Interviewer: Let's begin with the most distinctive residue of this site, a greasy isoleucine that sits in a loop beside a glycine, between two strands. The target is a DUF2187 domain-containing protein, and the chain shown may be just one domain of it. The binder is a 72-residue minibinder.
Target sequence: MKIGKIEIKEGDKIRFMIGIRIFIGTIKQITEYNDVIVEDLLGNIIAFKPRNAKFIQLLTEEEWNRILERYNQNKK
Starting binder sequence: SEEIEAKIAKLKLTDEELEELFQILMSGSESEIKSFVRRVLRRNGLDPGSDIFKIAVKQLIQSKKIWNLVEN

Co-folded model of the target and the binder:
């Protein structure tokens, strides 16, 4: 699936903003109707349409690993 | 609720509000968060004295935590 110049697929790590809320997670599914299903760091399932999101960015494996490290350090 | 979250998802921010949002995500106090949310809600024709305010403030606090994970 393409969003502007970015191609996304299942398994990709993604950051996006809807309204004033920022999300990060793993793409679990892209539906026939172009809904993108994301699982966040807490296991919550978030569905969005790309046209409703801003600042969509794919995260590299290195970026994702740094986020996981910070998340695990900040769990308390 | 789902209806309230949908309204928050559709909020429009001016360029100035967007710049202020990023400053708040980096270092904003709870007071600054609340002040910002009230102004954005009023400009979007929404009542800052209703449940939408509490939910939007909670969302922005959560976004600040997530932003810190990404930016650092």
């Amino acid at each position: 699936m393409k969003i502007g110049k970015i191609e996304i697929k299942e398994g990709d790590k993604i950051r996006f903003m809807i309204g004033i809320r920022i999300f990060i997670g793993t793409i679990k599914q892209i539906t026939e109707y172009n809904d993108v299903i994301v699982e966040d760091l807490l296991g919550n399932i978030i569905a969005f349409k790309p046209r409703n999101a801003k600042f969509i960015q794919l995260l590299t494996e290195e970026e994702w690993n740094r986020i996981l490290e910070r998340y695990n350090q900040n769990k308390k | 609720s789902e209806e309230i979250e949908a309204k928050i998802a559709k909020l429009k921010l001016t360029d100035e509000e967007l710049e202020e949002l990023f400053q708040i995500l980096m270092s904003g106090s709870e007071s600054e968060i609340k002040s910002f949310v009230r102004r954005v809600l009023r400009r979007n024709g929404l009542d800052p004295g209703s449940d939408i305010f509490k939910i939007a403030v909670k969302q922005l606090i959560q976004s600040k935590k997530i932003w810190n994970l990404v930016e650092n």
What surrounds that isoleucine?

Designer: It is I20 of the target, next to G19. The strands on either side supply M17, I22 and I24, F55 sits in another loop, and a helix adds I67, R70 and Y71. So the site is largely greasy, with arginines R15, R21 and R70 around it. The starting binder meets it with helices 1, 2 and 4. One caution: the structures and the binding verdicts here are all computed, and none of them is a measurement.

Interviewer: The starting design is the first running best, then. Binder residue A9 is in helix 1, and its backbone hydrogen-bonds to the backbone of target G19. In the first round the mutation is A9K. What's its predicted effect on binding?

Designer: Negative. The variant is predicted to bind worse, so the starting design stays the running best. With alanine, helix 1 comes close enough to the G19 loop for backbone to meet backbone. With lysine, the model no longer settles on a docked arrangement it can trust. A likely reason is size: a long, charged side chain needs room that a close backbone contact may not leave.

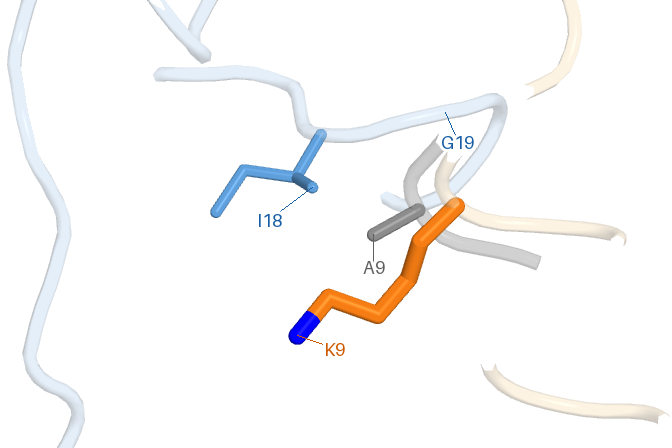
Close-up of A9K, with the old side chain in gray, the new one in orange and target residues I18 and G19 in blue. Each close-up shows one of several predicted models, with close polar atoms joined by dashes; the text counts only contacts that most of the models share.

Interviewer: Next, helix 2 of the binder, where L21 rests against target M17. Statement: L21V would impair predicted recognition of the target. True?

Designer: Not true; recognition is expected to stay about the same. The running best is unchanged. V21 leaves M17 and leans on F55 instead, while L60, in helix 4 of the binder, gains a contact with I20. Valine is smaller than leucine but just as greasy, which probably lets one hydrophobic contact stand in for another.

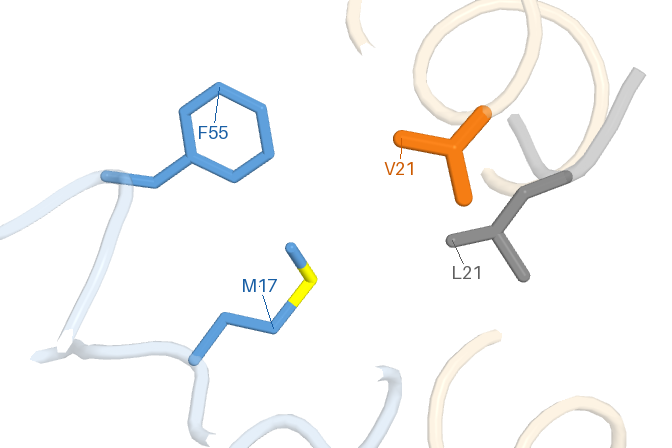
Close-up of L21V, with target residues M17 and F55.

Interviewer: L11 lies in the loop between helices 1 and 2 and has no steady contact with the target. Would the L11P variant hurt the binder's predicted grip?

Designer: Yes, it would weaken it by a large margin, and the starting design remains the running best. The model loses its confident placement of the binder altogether. No contact at L11 explains this, because there isn't one to lose. The likelier cause lies within the binder: proline restricts the backbone, and that may upset how the neighboring helices are held.

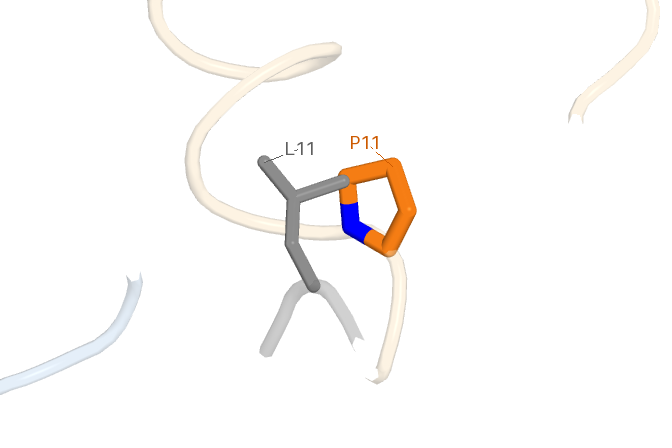
Close-up of L11P, where no target residue is close enough to be drawn.

Interviewer: Back to helix 1, where the binder's I8 sits against I20 itself. What is the expected binding outcome of I8Y?

Designer: Probably diminished binding, so there is no change to the running best. Isoleucine gives I20 a compact, greasy partner. Tyrosine is larger and carries a polar hydroxyl, and with it the predicted pose is no longer reliable. The inference is that this spot has trouble taking the extra bulk, the polarity or both.

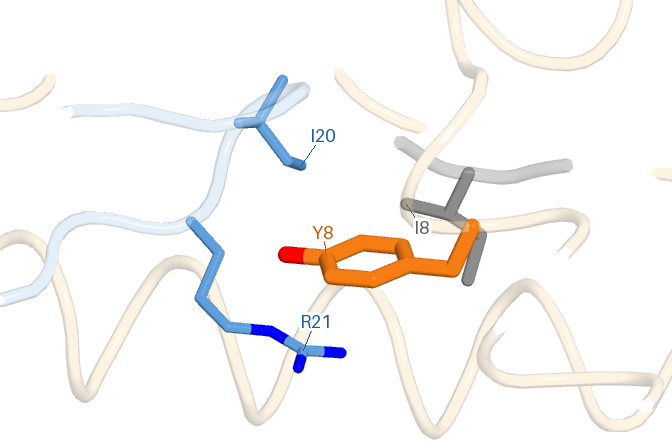
Close-up of I8Y, with target residues I20 and R21.

Interviewer: Q62 is in helix 4 and makes only glancing contact with target R21. What's the predicted effect of Q62W?

Designer: Neutral. The variant comes out level with the running best and doesn't replace it. W62 still only grazes R21, and now grazes I22 too. A large aromatic ring can add a lot of contact where it has a surface to lie against, but here it seems to find little, which fits the flat result.

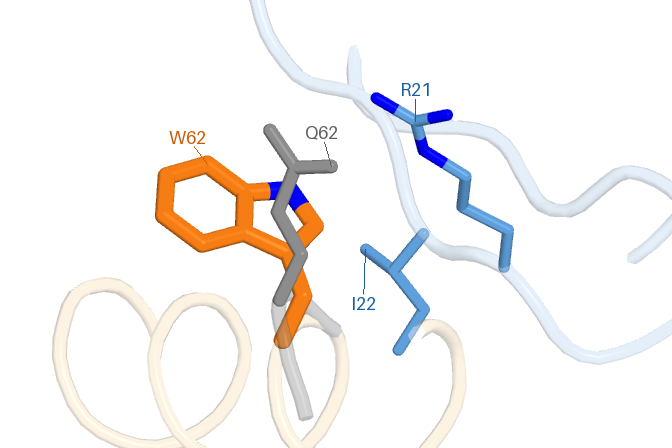
Close-up of Q62W, with target residues R21 and I22.

Interviewer: Further along helix 4, the binder's L69 packs against target R70 and Y71, and its backbone hydrogen-bonds to R70. Statement: L69D would impair predicted recognition of the target. True?

Designer: True, recognition would be badly impaired. The starting design is still the running best. Leucine offers a greasy surface to Y71 and to the carbon chain of R70. Aspartate is short and negatively charged, and the docked pose loses its confidence. One might expect that charge to suit an arginine, but in the prediction any such attraction doesn't make up for the lost greasy side chain.

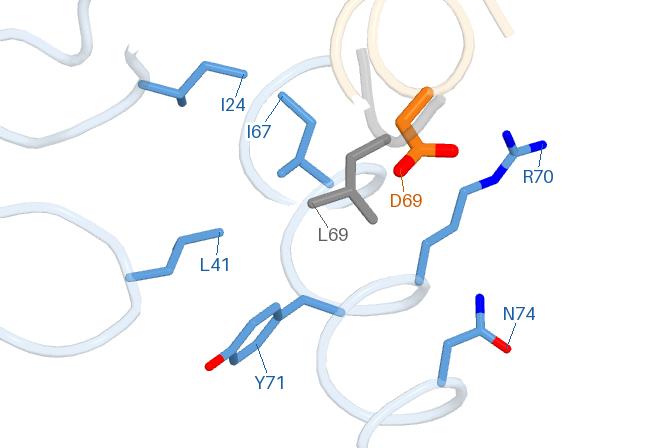
Close-up of L69D, with target residues I24, L41, I67, R70, Y71 and N74.

Interviewer: L60, also in helix 4, just brushes I20 in the running best. Would the L60I variant hurt the binder's predicted grip on the target?

Designer: No, binding should hold steady, and the running best stays put. I60 makes a firmer contact with I20, but elsewhere L21 lets go of M17 and L25 lets go of I22. Leucine and isoleucine are equally greasy and differ only in shape, so a modest reshuffle with no net change is plausible.

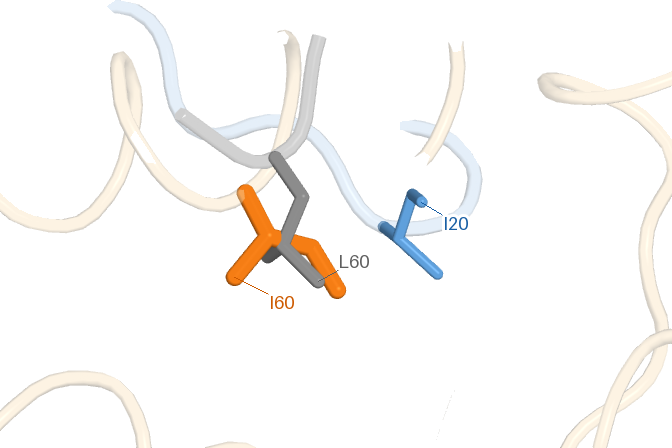
Close-up of L60I, with target residue I20.

Interviewer: That brings up L25, in helix 2, which packs against target I22. What is the expected binding outcome of L25A?

Designer: Probably diminished binding, so the starting design is kept. Alanine is still nonpolar, but it is much shorter, and the model can't place the variant with confidence. The simplest inference is that A25 is too small to fill the space leucine occupies against I22.

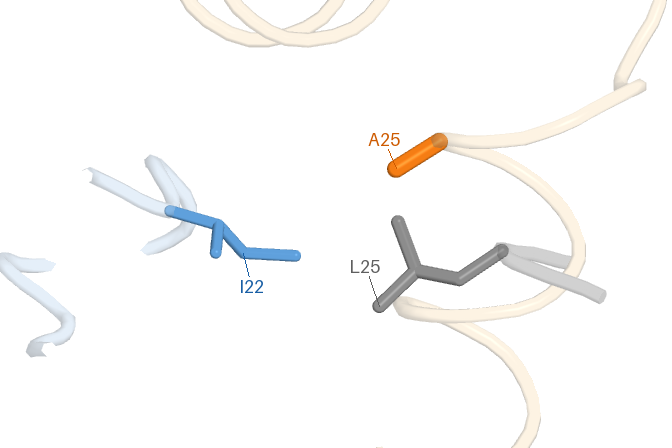
Close-up of L25A, with target residue I22.

Interviewer: Position 21 again, with L21 against M17 in the running best. What's the predicted effect of L21R?

Designer: Negative, and by a wide margin. The running best doesn't change. Arginine is long and positively charged, and the surface around it is made of M17, I20, I22 and F55, all greasy. No trustworthy pose survives, probably because nothing there repays a charge for giving up water.

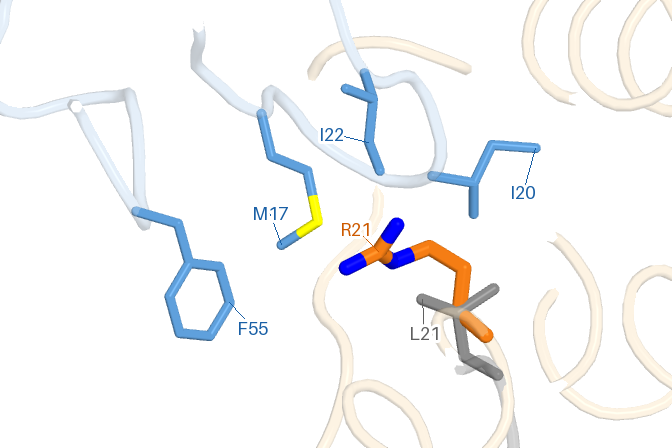
Close-up of L21R, with target residues M17, I20, I22 and F55.

Interviewer: Same position, different side chain. Statement: L21F would impair predicted recognition of the target. True?

Designer: Not true; recognition would improve, and by a large margin. This variant becomes the running best, so F21 is carried forward. Where L21 touches only M17, F21 reaches M17, I20 and I22 together. Phenylalanine is greasy like leucine but has a broader, flat ring, which likely lets it cover more of this hydrophobic patch.

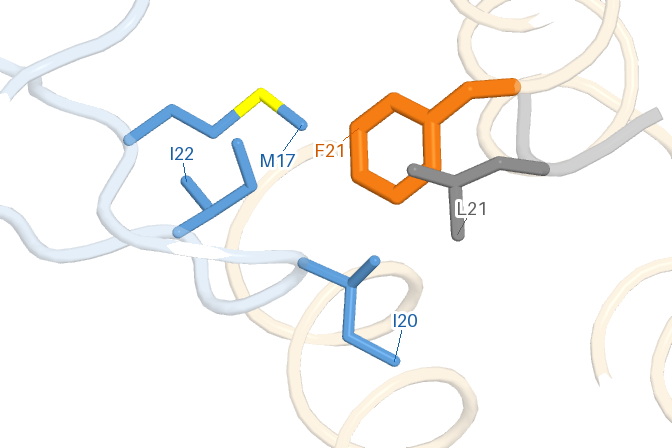
Close-up of L21F, with target residues M17, I20 and I22.

Interviewer: From here each mutation is made on the F21 design. E5 sits near the start of helix 1 with no steady hold on the target. Would the E5M variant hurt the binder's predicted grip?

Designer: Yes, it would weaken it, so the F21 design remains the running best. M5 finds no steady contact either. The one recorded change is elsewhere, where Q59 in helix 4 stops packing on I20. That may contribute, but it is a thin explanation, and the contacts don't really show why this mutation costs anything.

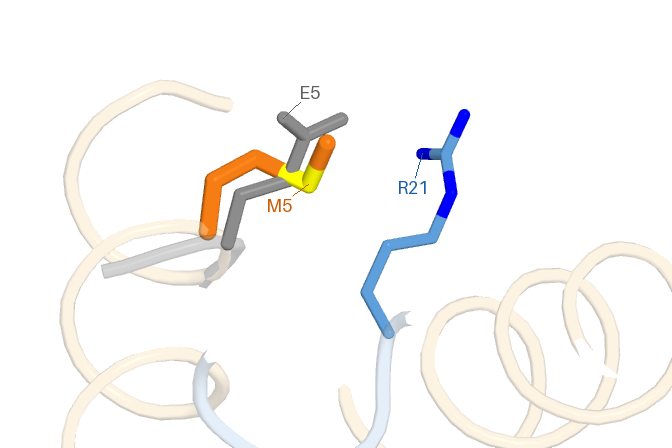
Close-up of E5M, with target residue R21.

Interviewer: S63, in helix 4, is a polar residue in a greasy neighborhood. Its side chain hydrogen-bonds to the backbone of I20 and I22, and it also packs on I22. What is the expected binding outcome of S63L?

Designer: Probably much diminished binding; the running best holds its place. Leucine is greasy enough for I22, but it can't form a hydrogen bond through its side chain, and it is bulkier than serine. The model finds no dependable pose. The likely lesson is that the exposed strand backbone needs a small polar partner here, even with isoleucines all around.

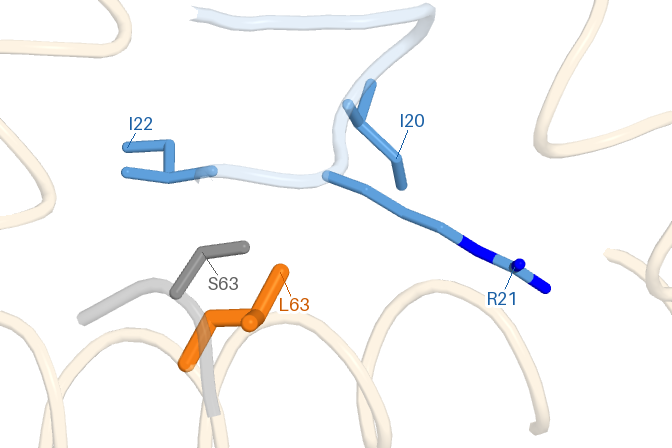
Close-up of S63L, with target residues I20, R21 and I22.

Interviewer: Near the end of helix 4, V70 of the running best packs on target R15 and I67, and its backbone hydrogen-bonds to R70. What's the predicted effect of V70S?

Designer: Positive. It is predicted to bind better than the F21 design and replaces it, so the running best now carries both F21 and S70. The serine side chain hydrogen-bonds to R15 and still packs on I67, though the backbone bond to R70 is no longer seen. Valine can only lie against an arginine, while serine's hydroxyl can bond with it, which probably accounts for the gain.

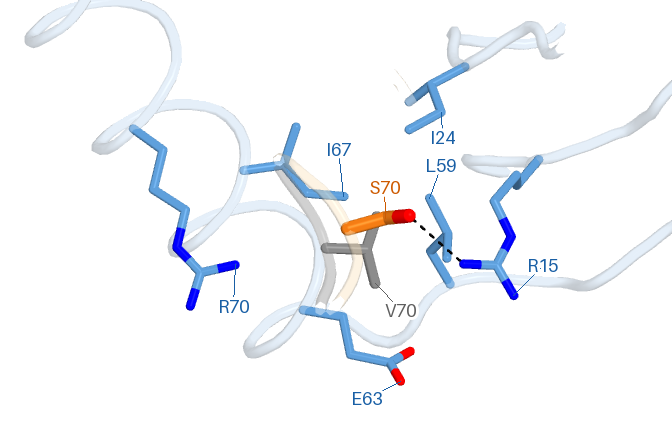
Close-up of V70S, with target residues R15, I24, L59, E63, I67 and R70.

Interviewer: On to helix 3, where R42 has no steady contact with the target. Statement: R42I would impair predicted recognition. True?

Designer: Not true; recognition stays steady. The design with F21 and S70 remains the running best. I42 touches nothing on the target either. The bond from the backbone of N72, at the binder's tail, to R70 drops out, yet the prediction barely moves. At a position this remote, swapping a charge for a greasy side chain seems to matter little to binding.

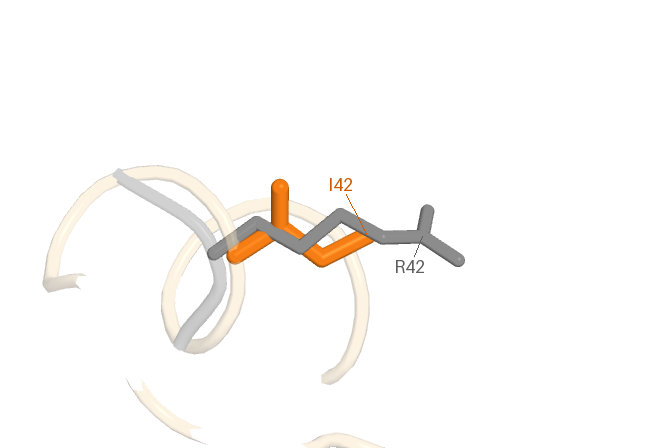
Close-up of R42I, where no target residue is close enough to be drawn.

Interviewer: K12 is in the loop after helix 1, again without a steady target contact. Would the K12E variant hurt the binder's predicted grip?

Designer: No, binding should hold steady, and the running best stays as it is. E12 makes no steady contact itself, but its surroundings shift. The backbone of L11 hydrogen-bonds to target K54, L13 packs on K54, and L18 moves from F55 to M17. These gains and losses appear to balance, although the contacts alone can't prove it.

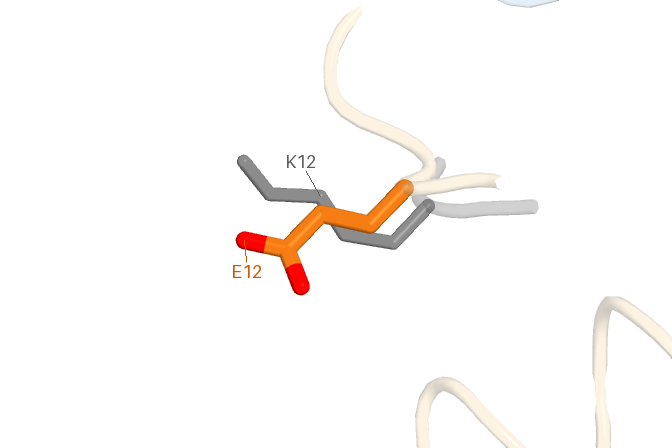
Close-up of K12E, where no target residue is close enough to be drawn.

Interviewer: A6, in helix 1, also has no steady contact with the target. What is the expected binding outcome of A6R?

Designer: Probably unchanged binding, so nothing new is carried forward. R6 is long and charged but still finds no steady partner on the target. The N72 backbone bond to R70 disappears here as well, just as with R42I, and again the outcome is flat. That suggests this bond at the tail is not decisive.

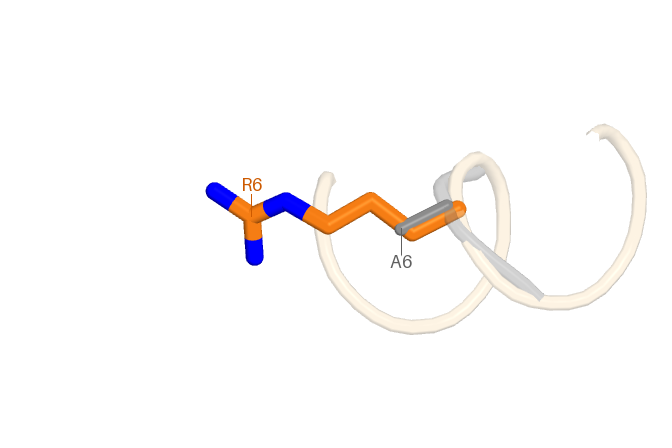
Close-up of A6R, where no target residue is close enough to be drawn.

Interviewer: I66 sits in helix 4 and packs on target I22 and I24. What's the predicted effect of I66P?

Designer: Negative, and the drop is large. The running best is untouched. Isoleucine gives the two strand isoleucines a greasy partner. Proline is nonpolar too, but it fits poorly within a helix, and the model has no confident pose to offer. Disruption of helix 4, which carries so many of the contacts, is the probable reason.

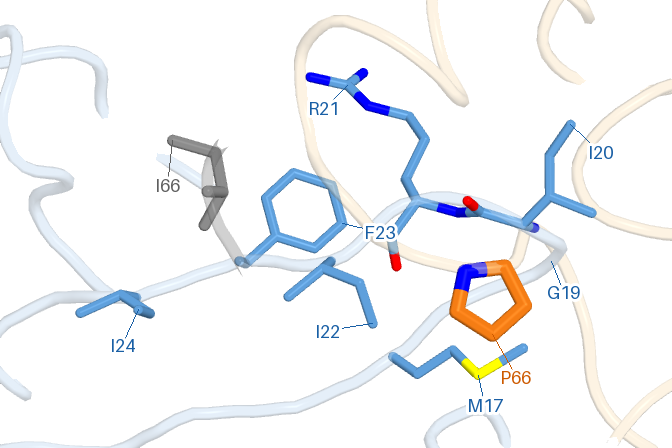
Close-up of I66P, laid onto the earlier design's pose, with target residues M17, G19, I20, R21, I22, F23 and I24.

Interviewer: Position 21 once more, now with F21 in place and touching M17, I20 and I22. Statement: F21W would impair predicted recognition of the target. True?

Designer: True, recognition would be impaired, and F21 stays in the running best. Taken alone, W21 looks well connected: it keeps all three contacts, adds F55, and its side chain hydrogen-bonds to the backbone of I20. L13 also gains I20, and L18 gains M17. But L25 loses I22, Q59 loses I20, and S63 loses its bond to the I20 backbone. Tryptophan is bulkier than phenylalanine, so it probably crowds its neighbors out of good positions.

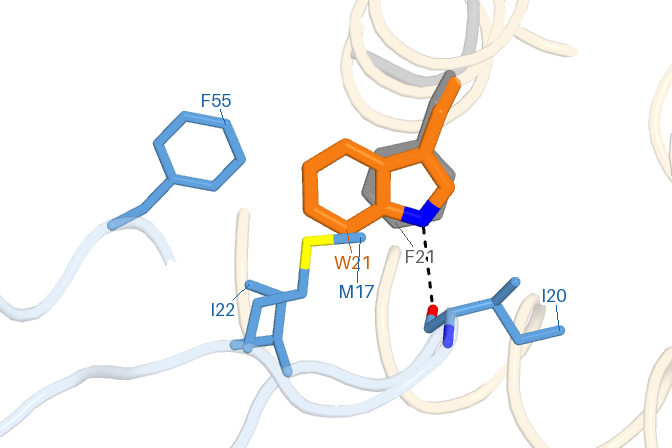
Close-up of F21W, with target residues M17, I20, I22 and F55.

Interviewer: Last, S27, in the loop after helix 2, with no steady contact on the target. Would the S27D variant hurt the binder's predicted grip?

Designer: No, binding should hold steady, and the running best is unchanged. D27 has no steady target contact either, so the added negative charge has no clear partner to attract or repel.

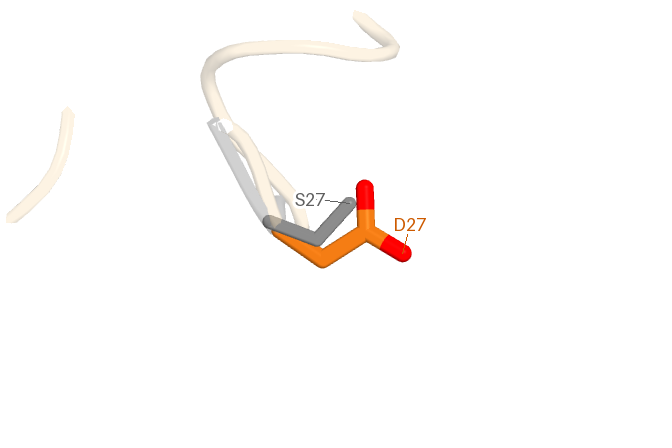
Close-up of S27D, where no target residue is close enough to be drawn.

Interviewer: So which design finishes on top?

Designer: The one with two mutations from the start, L21F and V70S. It is predicted to bind far better than the starting design, and its modelled interface is confident.
Final binder sequence: SEEIEAKIAKLKLTDEELEEFFQILMSGSESEIKSFVRRVLRRNGLDPGSDIFKIAVKQLIQSKKIWNLSEN

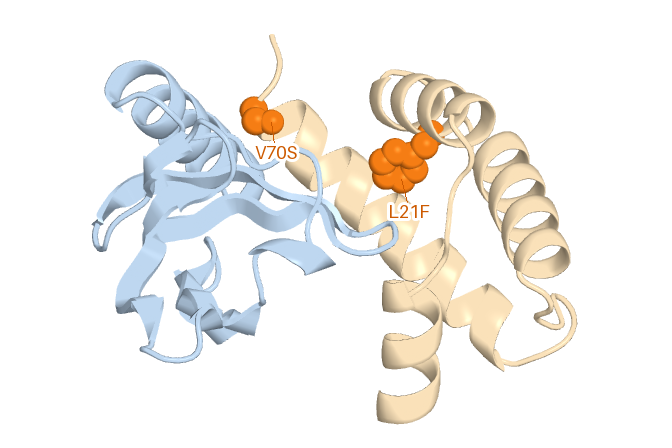
The whole final complex, with the target in pale blue, the binder in pale orange, and the side chains of L21F and V70S as orange spheres.

Interviewer: What does this target want from a binder?

Designer: The predictions favor a greasy face on helices 2 and 4, with polar groups at a few exact points. Position 21 is the clearest case, facing M17, I20 and I22. Phenylalanine does best there, leucine and valine trail it at about the same level, tryptophan falls short of phenylalanine, and arginine fares very badly. So the spot calls for a flat, greasy side chain of middling size.

Around it, L25 against I22 and L69 against R70 and Y71 should stay greasy and full-sized, since alanine at 25 and aspartate at 69 both lose out. I8 suits I20 better than tyrosine does, and A9 is best left small where helix 1 meets G19. I66 serves I22 and I24, though proline tests the helix there more than the side chain.

Interviewer: And the polar points?

Designer: S63 matters for its hydrogen bonds to the backbone of I20 and I22, and a greasy replacement is predicted to be costly. At position 70, serine beats valine, probably by bonding to R15, though no other side chain is tried there.

What to avoid is a charge in the greasy center, proline in helix 4 or at L11, and extra bulk where the fit is already close. Away from the interface, positions 6, 12, 27 and 42 tolerate the single changes tried, but E5M is a reminder that a residue without contacts isn't always free to change.